A nanobody against a polyhydroxyalkanoic acid system protein

The surface that this nanobody covers is a stretch of β-strands, together with the nearby N-terminus and a C-terminal tail rich in glycine and proline. Acidic and basic side chains lie among hydrophobic and small polar ones. The target is a polyhydroxyalkanoic acid system protein from Gemmatimonadota.

Target sequence: MLIQEVVTDLEPREVVRRAKEFFTTNLSNQAAFVEEEGEGHVKFEIEAGEVLIGTSVRDGRTVVRASTSRLHGELSRFMMTIAPAAEEVRQSLPGPGTSGAG

Starting binder sequence: QWQLVESGGGLVQAGGSLRLSCTASGFNVRRLVMGWYRQTAGNEREWVALIYGRGNTHYADSVKGRFTISRDNAKNTVYLQMNSLKPEDTAVYYCTADDLLLPEWAQEYWGQGTPVTVSS

A model of the two together, with the target as the first chain:
Amino acid sequence: MLIQEVVTDLEPREVVRRAKEFFTTNLSNQAAFVEEEGEGHVKFEIEAGEVLIGTSVRDGRTVVRASTSRLHGELSRFMMTIAPAAEEVRQSLPGPGTSGAG
Amino acid sequence: QWQLVESGGGLVQAGGSLRLSCTASGFNVRRLVMGWYRQTAGNEREWVALIYGRGNTHYADSVKGRFTISRDNAKNTVYLQMNSLKPEDTAVYYCTADDLLLPEWAQEYWGQGTPVTVSS
């Protein structure tokens, strides 16, 4: 629910591209609008809430951390689409110790 | 470069109240996912409350109905109002922030913590 995290082999830009496709064009029953975007992050505005997706690169792999105030199930489904088959989406807290390596 | 500064901890009797404050400098608190967690000696940290940039809040079951997280955008400050305090709420309380929109996630931001002691 709070922070969802997955390690992926996709490049940060491809994660953002797939997030935009997922939240704005298909599979979602919510209207979502890109509010802010960069090479490795995107923020969607949704009715009475948001979806936040960010990336970093660690040890040659992309760590994706994401959170939403209202679309938890949809975010989980998106995160599963970018996860390698043996990887799992994990939950974390904001701040120290919330990144993957721990 | 921004920092988080916690304040408001102290000694209080069971049933009492405290309000913790966390002032952010350098960034707009509306953009951040901010929260509080707590840690007792010898135990793992426990998440307490979370507030999103648009104001939605979430609480751990152990504090729901007793604690309220809120934000004052003019002061760039997040608060934790703790009511009906119990001895088991005794802990060091840490404010945290996460700016998922920063490229590097240099958002491992928290202060030194503010101790809260609830006496029976």

None of these binders has been made or assayed, and all structures and binding effects are predictions. Residues are numbered sequentially along each chain, not by an antibody scheme. Each design is ranked against its parent sequence, the best variant up to that point.

The first design combines p.Leu100Phe and p.Ala106Tyr in CDR3, and the predicted effect is positive. Phe100 lies against the same target residues as the leucine: Ile3, Leu52, Arg65, Ala66 and Ser67. Tyr106 reaches target Arg65, whereas alanine has no stable partner. The rings may cover this surface more fully, but this comparison cannot separate their contributions. Both mutations are carried forward.

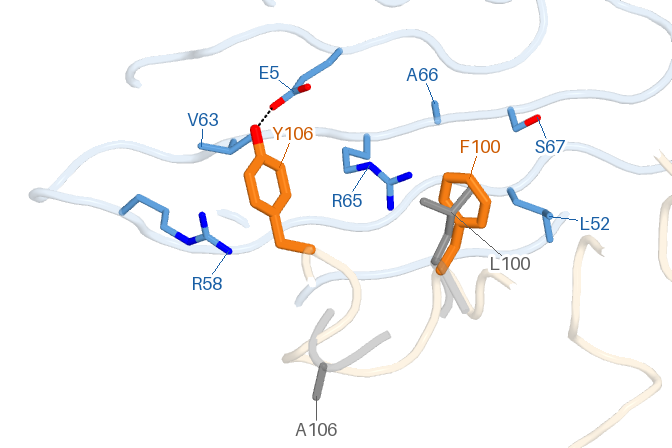
The p.Leu100Phe and p.Ala106Tyr sites near target Leu52, Arg65 and Ser67, with old side chains gray, new ones orange and target residues blue. In every panel, a dashed line is a polar contact in that particular model; some don't hold up in repeat predictions, and the text doesn't count them.

In CDR2, p.His58Asn is predicted to improve binding. Asparagine keeps the histidine's contact with target Leu2 and adds hydrogen bonds to target His72 and the Thr68 backbone. The compact amide probably fits these polar partners better than the ring does. Asn58 joins the parent sequence.

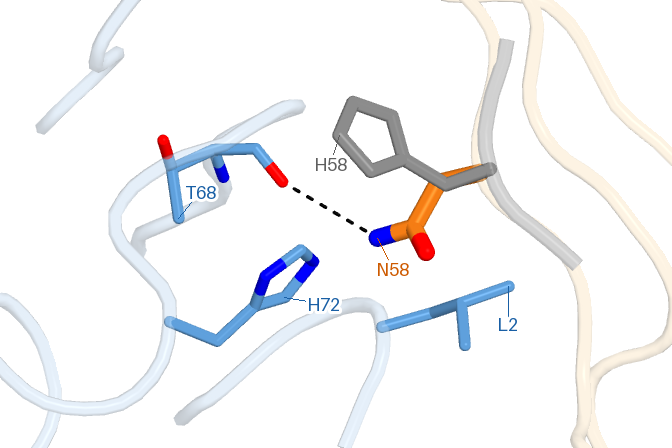
The p.His58Asn site with target Leu2, Thr68 and His72, the old binder superposed on the new pose.

With p.Asn56Asp and p.Tyr59Ile together in CDR2, predicted binding is weaker. Asn56 hydrogen-bonds to target Glu50, whereas aspartate puts a negative charge beside that carboxylate. Tyr59 only grazes target Leu2, and isoleucine makes no lasting contact. Repulsion is a plausible cause, although neither mutation is isolated. Neither is kept.

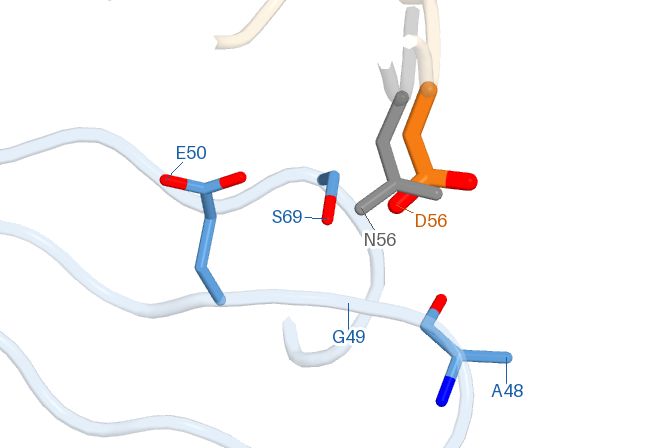
The p.Asn56Asp site beside target Glu50 and Ser69.

The CDR3 reversion p.Tyr106Ala leaves predicted binding essentially unchanged. The ring's contact with target Arg65 disappears, and alanine merely brushes target Ser56. Tyrosine thus seems dispensable in this background, which suggests that Phe100 supplies most of the gain in the first design. The parent sequence retains Tyr106.

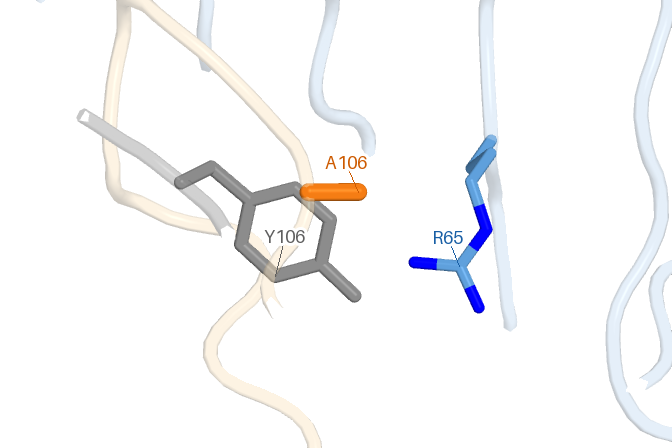
The p.Tyr106Ala site with target Arg65.

For p.Tyr52Arg in CDR2, the predicted effect is strongly negative. Tyrosine rests against target Glu50, Leu52 and Ser67 through Ser69, hydrogen-bonding to Ser67 and the Thr68 backbone. The arginine design cannot be placed reliably on the target, so its contacts are unknown. A flexible, charged chain may be a poor substitute for a flat ring here, even with a glutamate nearby. Tyr52 stays.

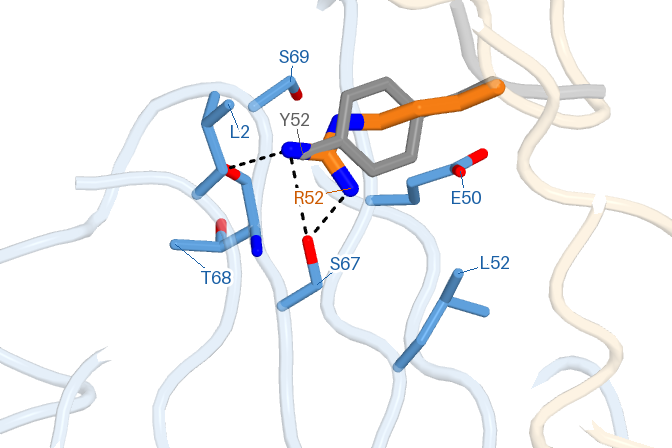
The p.Tyr52Arg site among target Glu50, Leu52, Ser67 and Thr68.

Pairing p.Tyr52Phe with p.Asn56Ser is predicted to impair binding. Phenylalanine preserves the ring contacts but lacks the hydroxyl that bonds to target Ser67 and Thr68. Serine hydrogen-bonds to target Glu50 and Ser69, but does not nestle against Glu50 as asparagine does. Either loss could matter, and the pair is set aside.

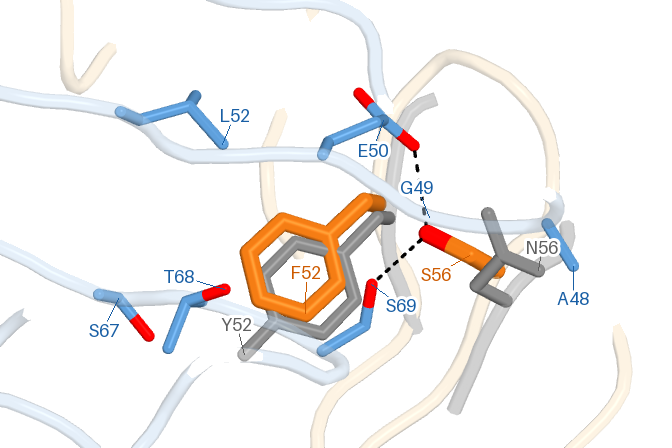
The p.Tyr52Phe and p.Asn56Ser sites with target Glu50, Ser67, Thr68 and Ser69.

After p.Asn56Gly alone, predicted binding is much weaker. The side-chain hydrogen bond and packing with target Glu50 vanish, leaving a glancing contact with target Ser69. New bonds to Glu50 from the backbone of binder Gly53 and Arg54 evidently do not compensate. Glycine may also make CDR2 too flexible. Asn56 is retained.

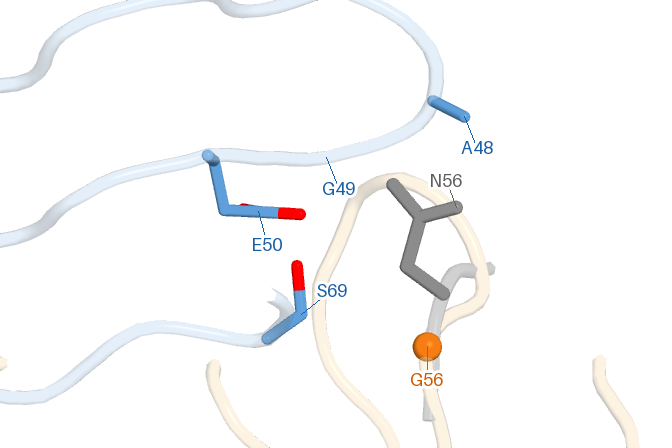
The p.Asn56Gly site near target Glu50 and Ser69.

In CDR3, p.Trp105Gly is predicted to improve binding greatly. Although the tryptophan touches the target strands in the starting design, it has no stable contact in the parent sequence, and glycine only skims target Thr55. The new contacts arise elsewhere: binder Phe100 reaches target Gly54, and binder Trp2 meets Ala101 and Gly102 of the target tail. The salt bridge from binder Asp98 to target Arg65 is lost. Removing an idle, bulky side chain may let the loop settle more closely. This design becomes the parent sequence.

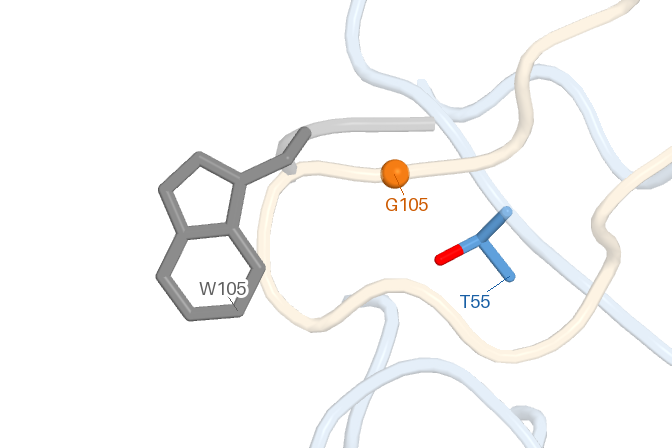
The p.Trp105Gly site with target Thr55, the old binder superposed on the new pose.

With p.Tyr52Phe on its own, predicted binding is about the same. The ring keeps its neighbors while the hydrogen bonds to target Ser67 and Thr68 are lost, so aromatic packing appears to matter more than the hydroxyl. This also points toward Ser56 as the liability in the earlier pair, although the background differs. The parent sequence keeps tyrosine.

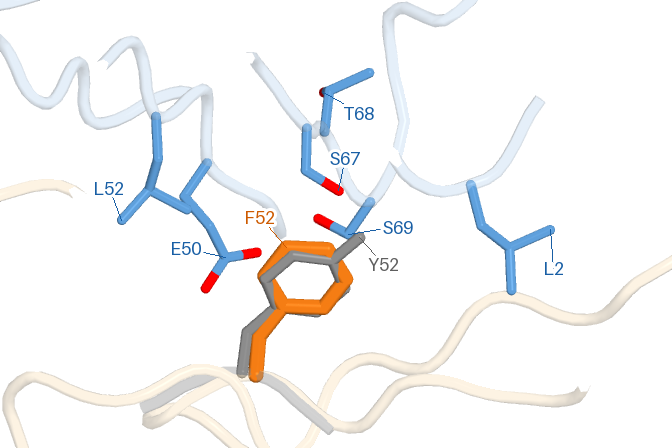
The p.Tyr52Phe site against target Glu50, Leu52, Ser67 and Thr68.

The CDR3 mutation p.Phe100Ile has a large negative predicted effect. Phenylalanine spans target Ile3, Leu52, Gly54 and Arg65 through Ser67, whereas isoleucine reaches only Leu52 and Ile53. Leucine covers most of this patch in the starting design, so the problem is probably shape: isoleucine is similarly hydrophobic but branches next to the backbone. Phe100 remains.

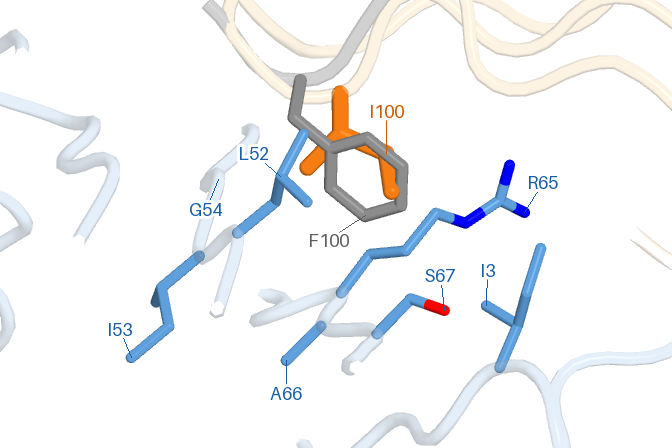
The p.Phe100Ile site with target Ile3, Leu52, Ile53 and Arg65.

When p.Tyr52Phe is combined with p.Tyr106Ile, predicted binding is reduced. Phe52 again keeps the ring contacts. Ile106 touches target Gly54, Thr55 and Arg65, but trades the tyrosine's main-chain hydrogen bond with Thr55 for one to Ser56, and binder Phe100 loses target Gly54. Because p.Tyr52Phe alone is neutral in this parent sequence, Ile106 is the likely cause, by itself or in combination. Neither mutation is adopted.

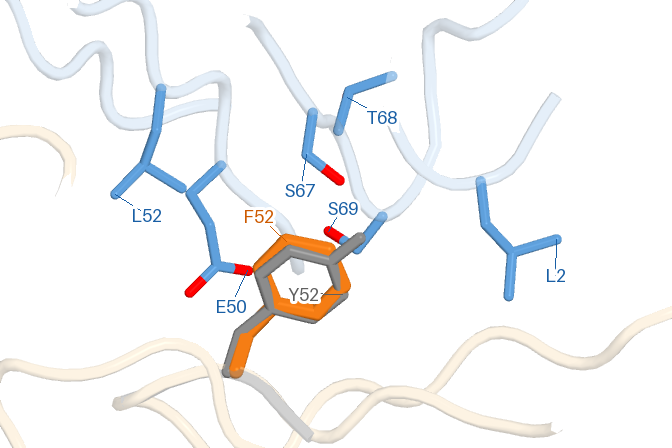
The p.Tyr52Phe site in this design, with target Glu50, Leu52, Ser67 and Ser69.

In CDR2, p.Asn58Val gives weaker predicted binding. Valine touches target Leu2 and Ser69, but its nonpolar side chain cannot reproduce the asparagine's hydrogen bond to the target Thr68 backbone. Histidine also lacks that bond, which supports the inference that it matters. Asn58 is kept.

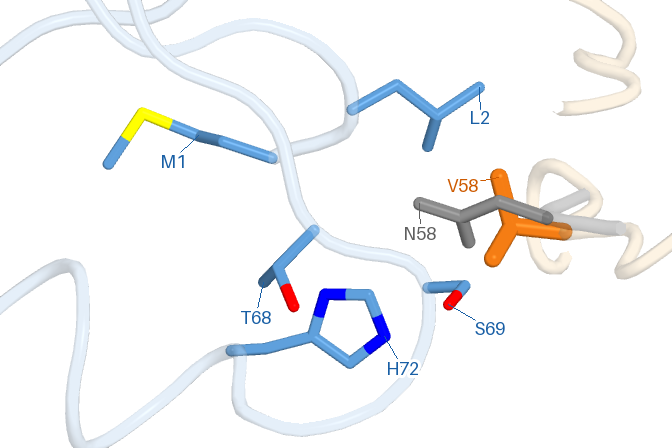
The p.Asn58Val site near target Leu2, Thr68 and Ser69.

The CDR1 mutation p.Arg31Lys is predicted to impair binding. Arginine forms a salt bridge with target Glu36, while lysine, despite its equal charge, finds no steady partner. The longer reach and broad guanidinium group of arginine probably hold the pair together. Arg31 stays.

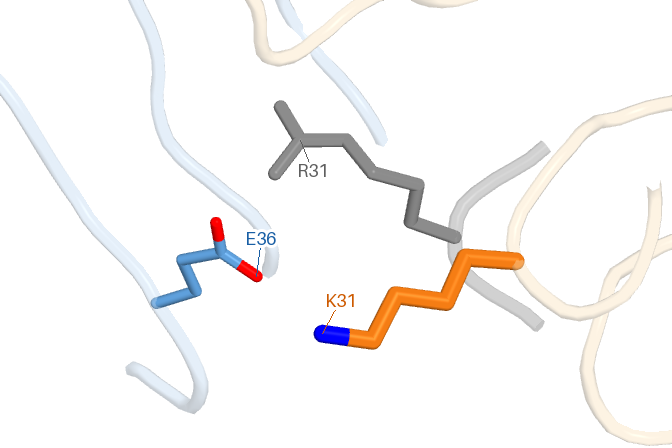
The p.Arg31Lys site with target Glu36.

For p.Glu108His in CDR3, the predicted effect is neutral. Both residues hydrogen-bond to the backbone of target Gly95 and pair through their own main chain with target Ser99 and Ala101. Histidine gives up a hydrogen bond to target Thr98 but lies against Pro94, Gly95 and Thr98. An interaction that relies largely on the backbone may explain the tolerance. The parent sequence retains Glu108.

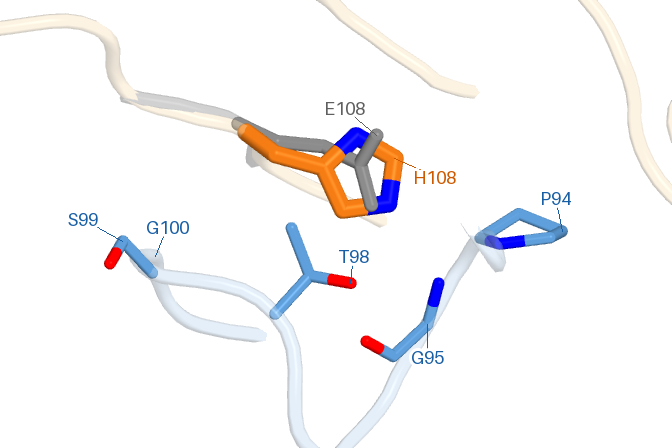
The p.Glu108His site along target Pro94, Gly95, Thr98 and Ser99.

With p.Asn58Ile in CDR2, predicted binding is sharply reduced. Like valine, isoleucine keeps the contact with target Leu2 and forfeits the bond to Thr68. The framework also loses some of its hold on the tail: binder Tyr37 leaves target Gly95, and binder Arg45 no longer bonds to the backbone of target Pro94 and Pro96. The bulkier side chain may shift the whole binder, which could explain the greater penalty. The mutation is discarded.

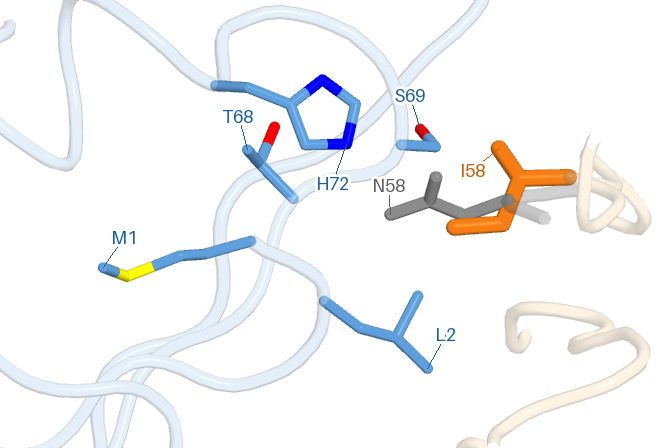
The p.Asn58Ile site near target Leu2, Thr68 and His72.

In CDR3, p.Tyr106Thr has a negative predicted effect. Threonine preserves the main-chain bond with target Thr55 and the contact with Arg65, and adds hydrogen bonds to Ser56, so its own contacts do not explain the result. As with isoleucine here, it touches target Gly54 while binder Phe100 loses that contact. Since alanine is tolerated in an earlier background, the cost may come from β-branching more than from losing the ring. Tyr106 remains.

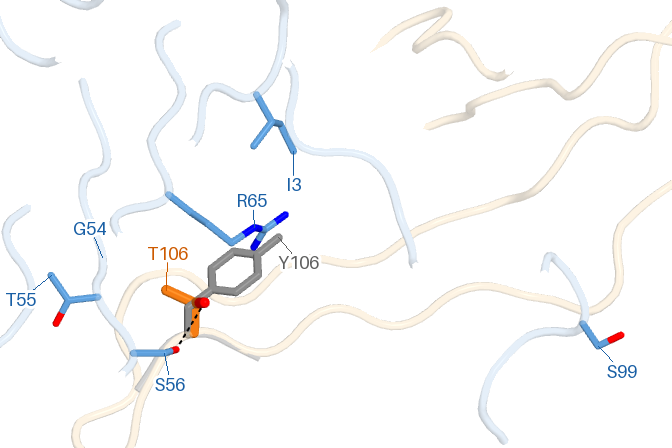
The p.Tyr106Thr site with target Gly54, Thr55, Ser56 and Arg65.

At the neighboring CDR3 position, p.Gln107Asn makes predicted binding weaker. Glutamine only brushes target Ser99 and Gly100, and asparagine only Ser99. However, main-chain hydrogen bonds are lost between binder Glu108 and target Ser99, and between binder Trp110 and target Ala101. Glutamine may favor a backbone shape that aligns with the tail, and it is retained.

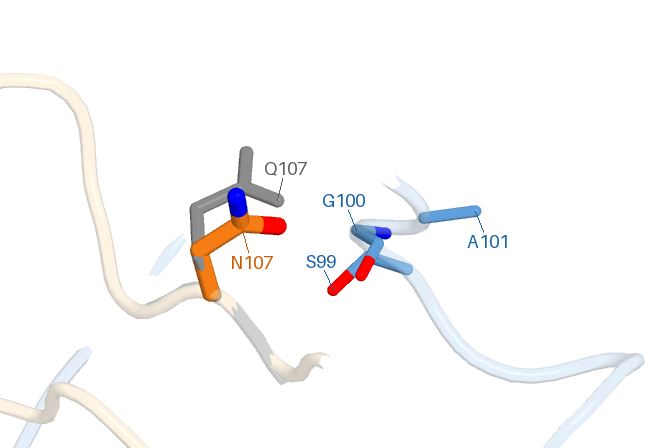
The p.Gln107Asn site beside target Ser99, Gly100 and Ala101.

The highest-ranked design carries p.His58Asn, p.Leu100Phe, p.Trp105Gly and p.Ala106Tyr. Its predicted binding is much stronger than that of the starting design, and its interface is modelled with confidence.

Final binder sequence: QWQLVESGGGLVQAGGSLRLSCTASGFNVRRLVMGWYRQTAGNEREWVALIYGRGNTNYADSVKGRFTISRDNAKNTVYLQMNSLKPEDTAVYYCTADDFLLPEGYQEYWGQGTPVTVSS

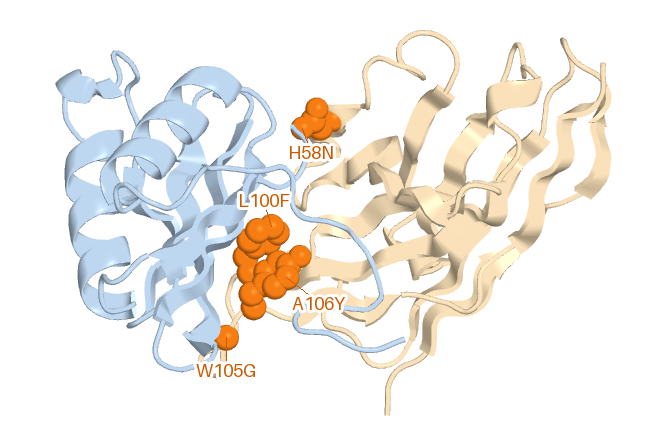
The whole final complex, with the target pale blue, the binder pale orange and the side chains that differ from the start as orange spheres.

Against this target, the predictions favor aromatic rings at binder positions 52 and 100, covering the strand surface around target Leu52 and Ser67. Phenylalanine does best at 100, and either tyrosine or phenylalanine serves at 52. Around these rings they favor closely fitted polar groups: binder Asn56 against target Glu50, Asn58 at the target Thr68 backbone, and Arg31 opposite target Glu36. The target tail is held by binder framework residues, including Tyr37, Arg45, Trp47 and Trp110, and by the main chain at 108, where glutamate and histidine both fit. Glycine at 105 and glutamine at 107 appear to help indirectly, through the shape of CDR3.

The predictions disfavor arginine at binder position 52, glycine and probably aspartate or serine at 56, lysine at 31, tryptophan at 105 and asparagine at 107. They also disfavor the β-branched residues tried at 58, 100 and 106, even where these bring new contacts of their own.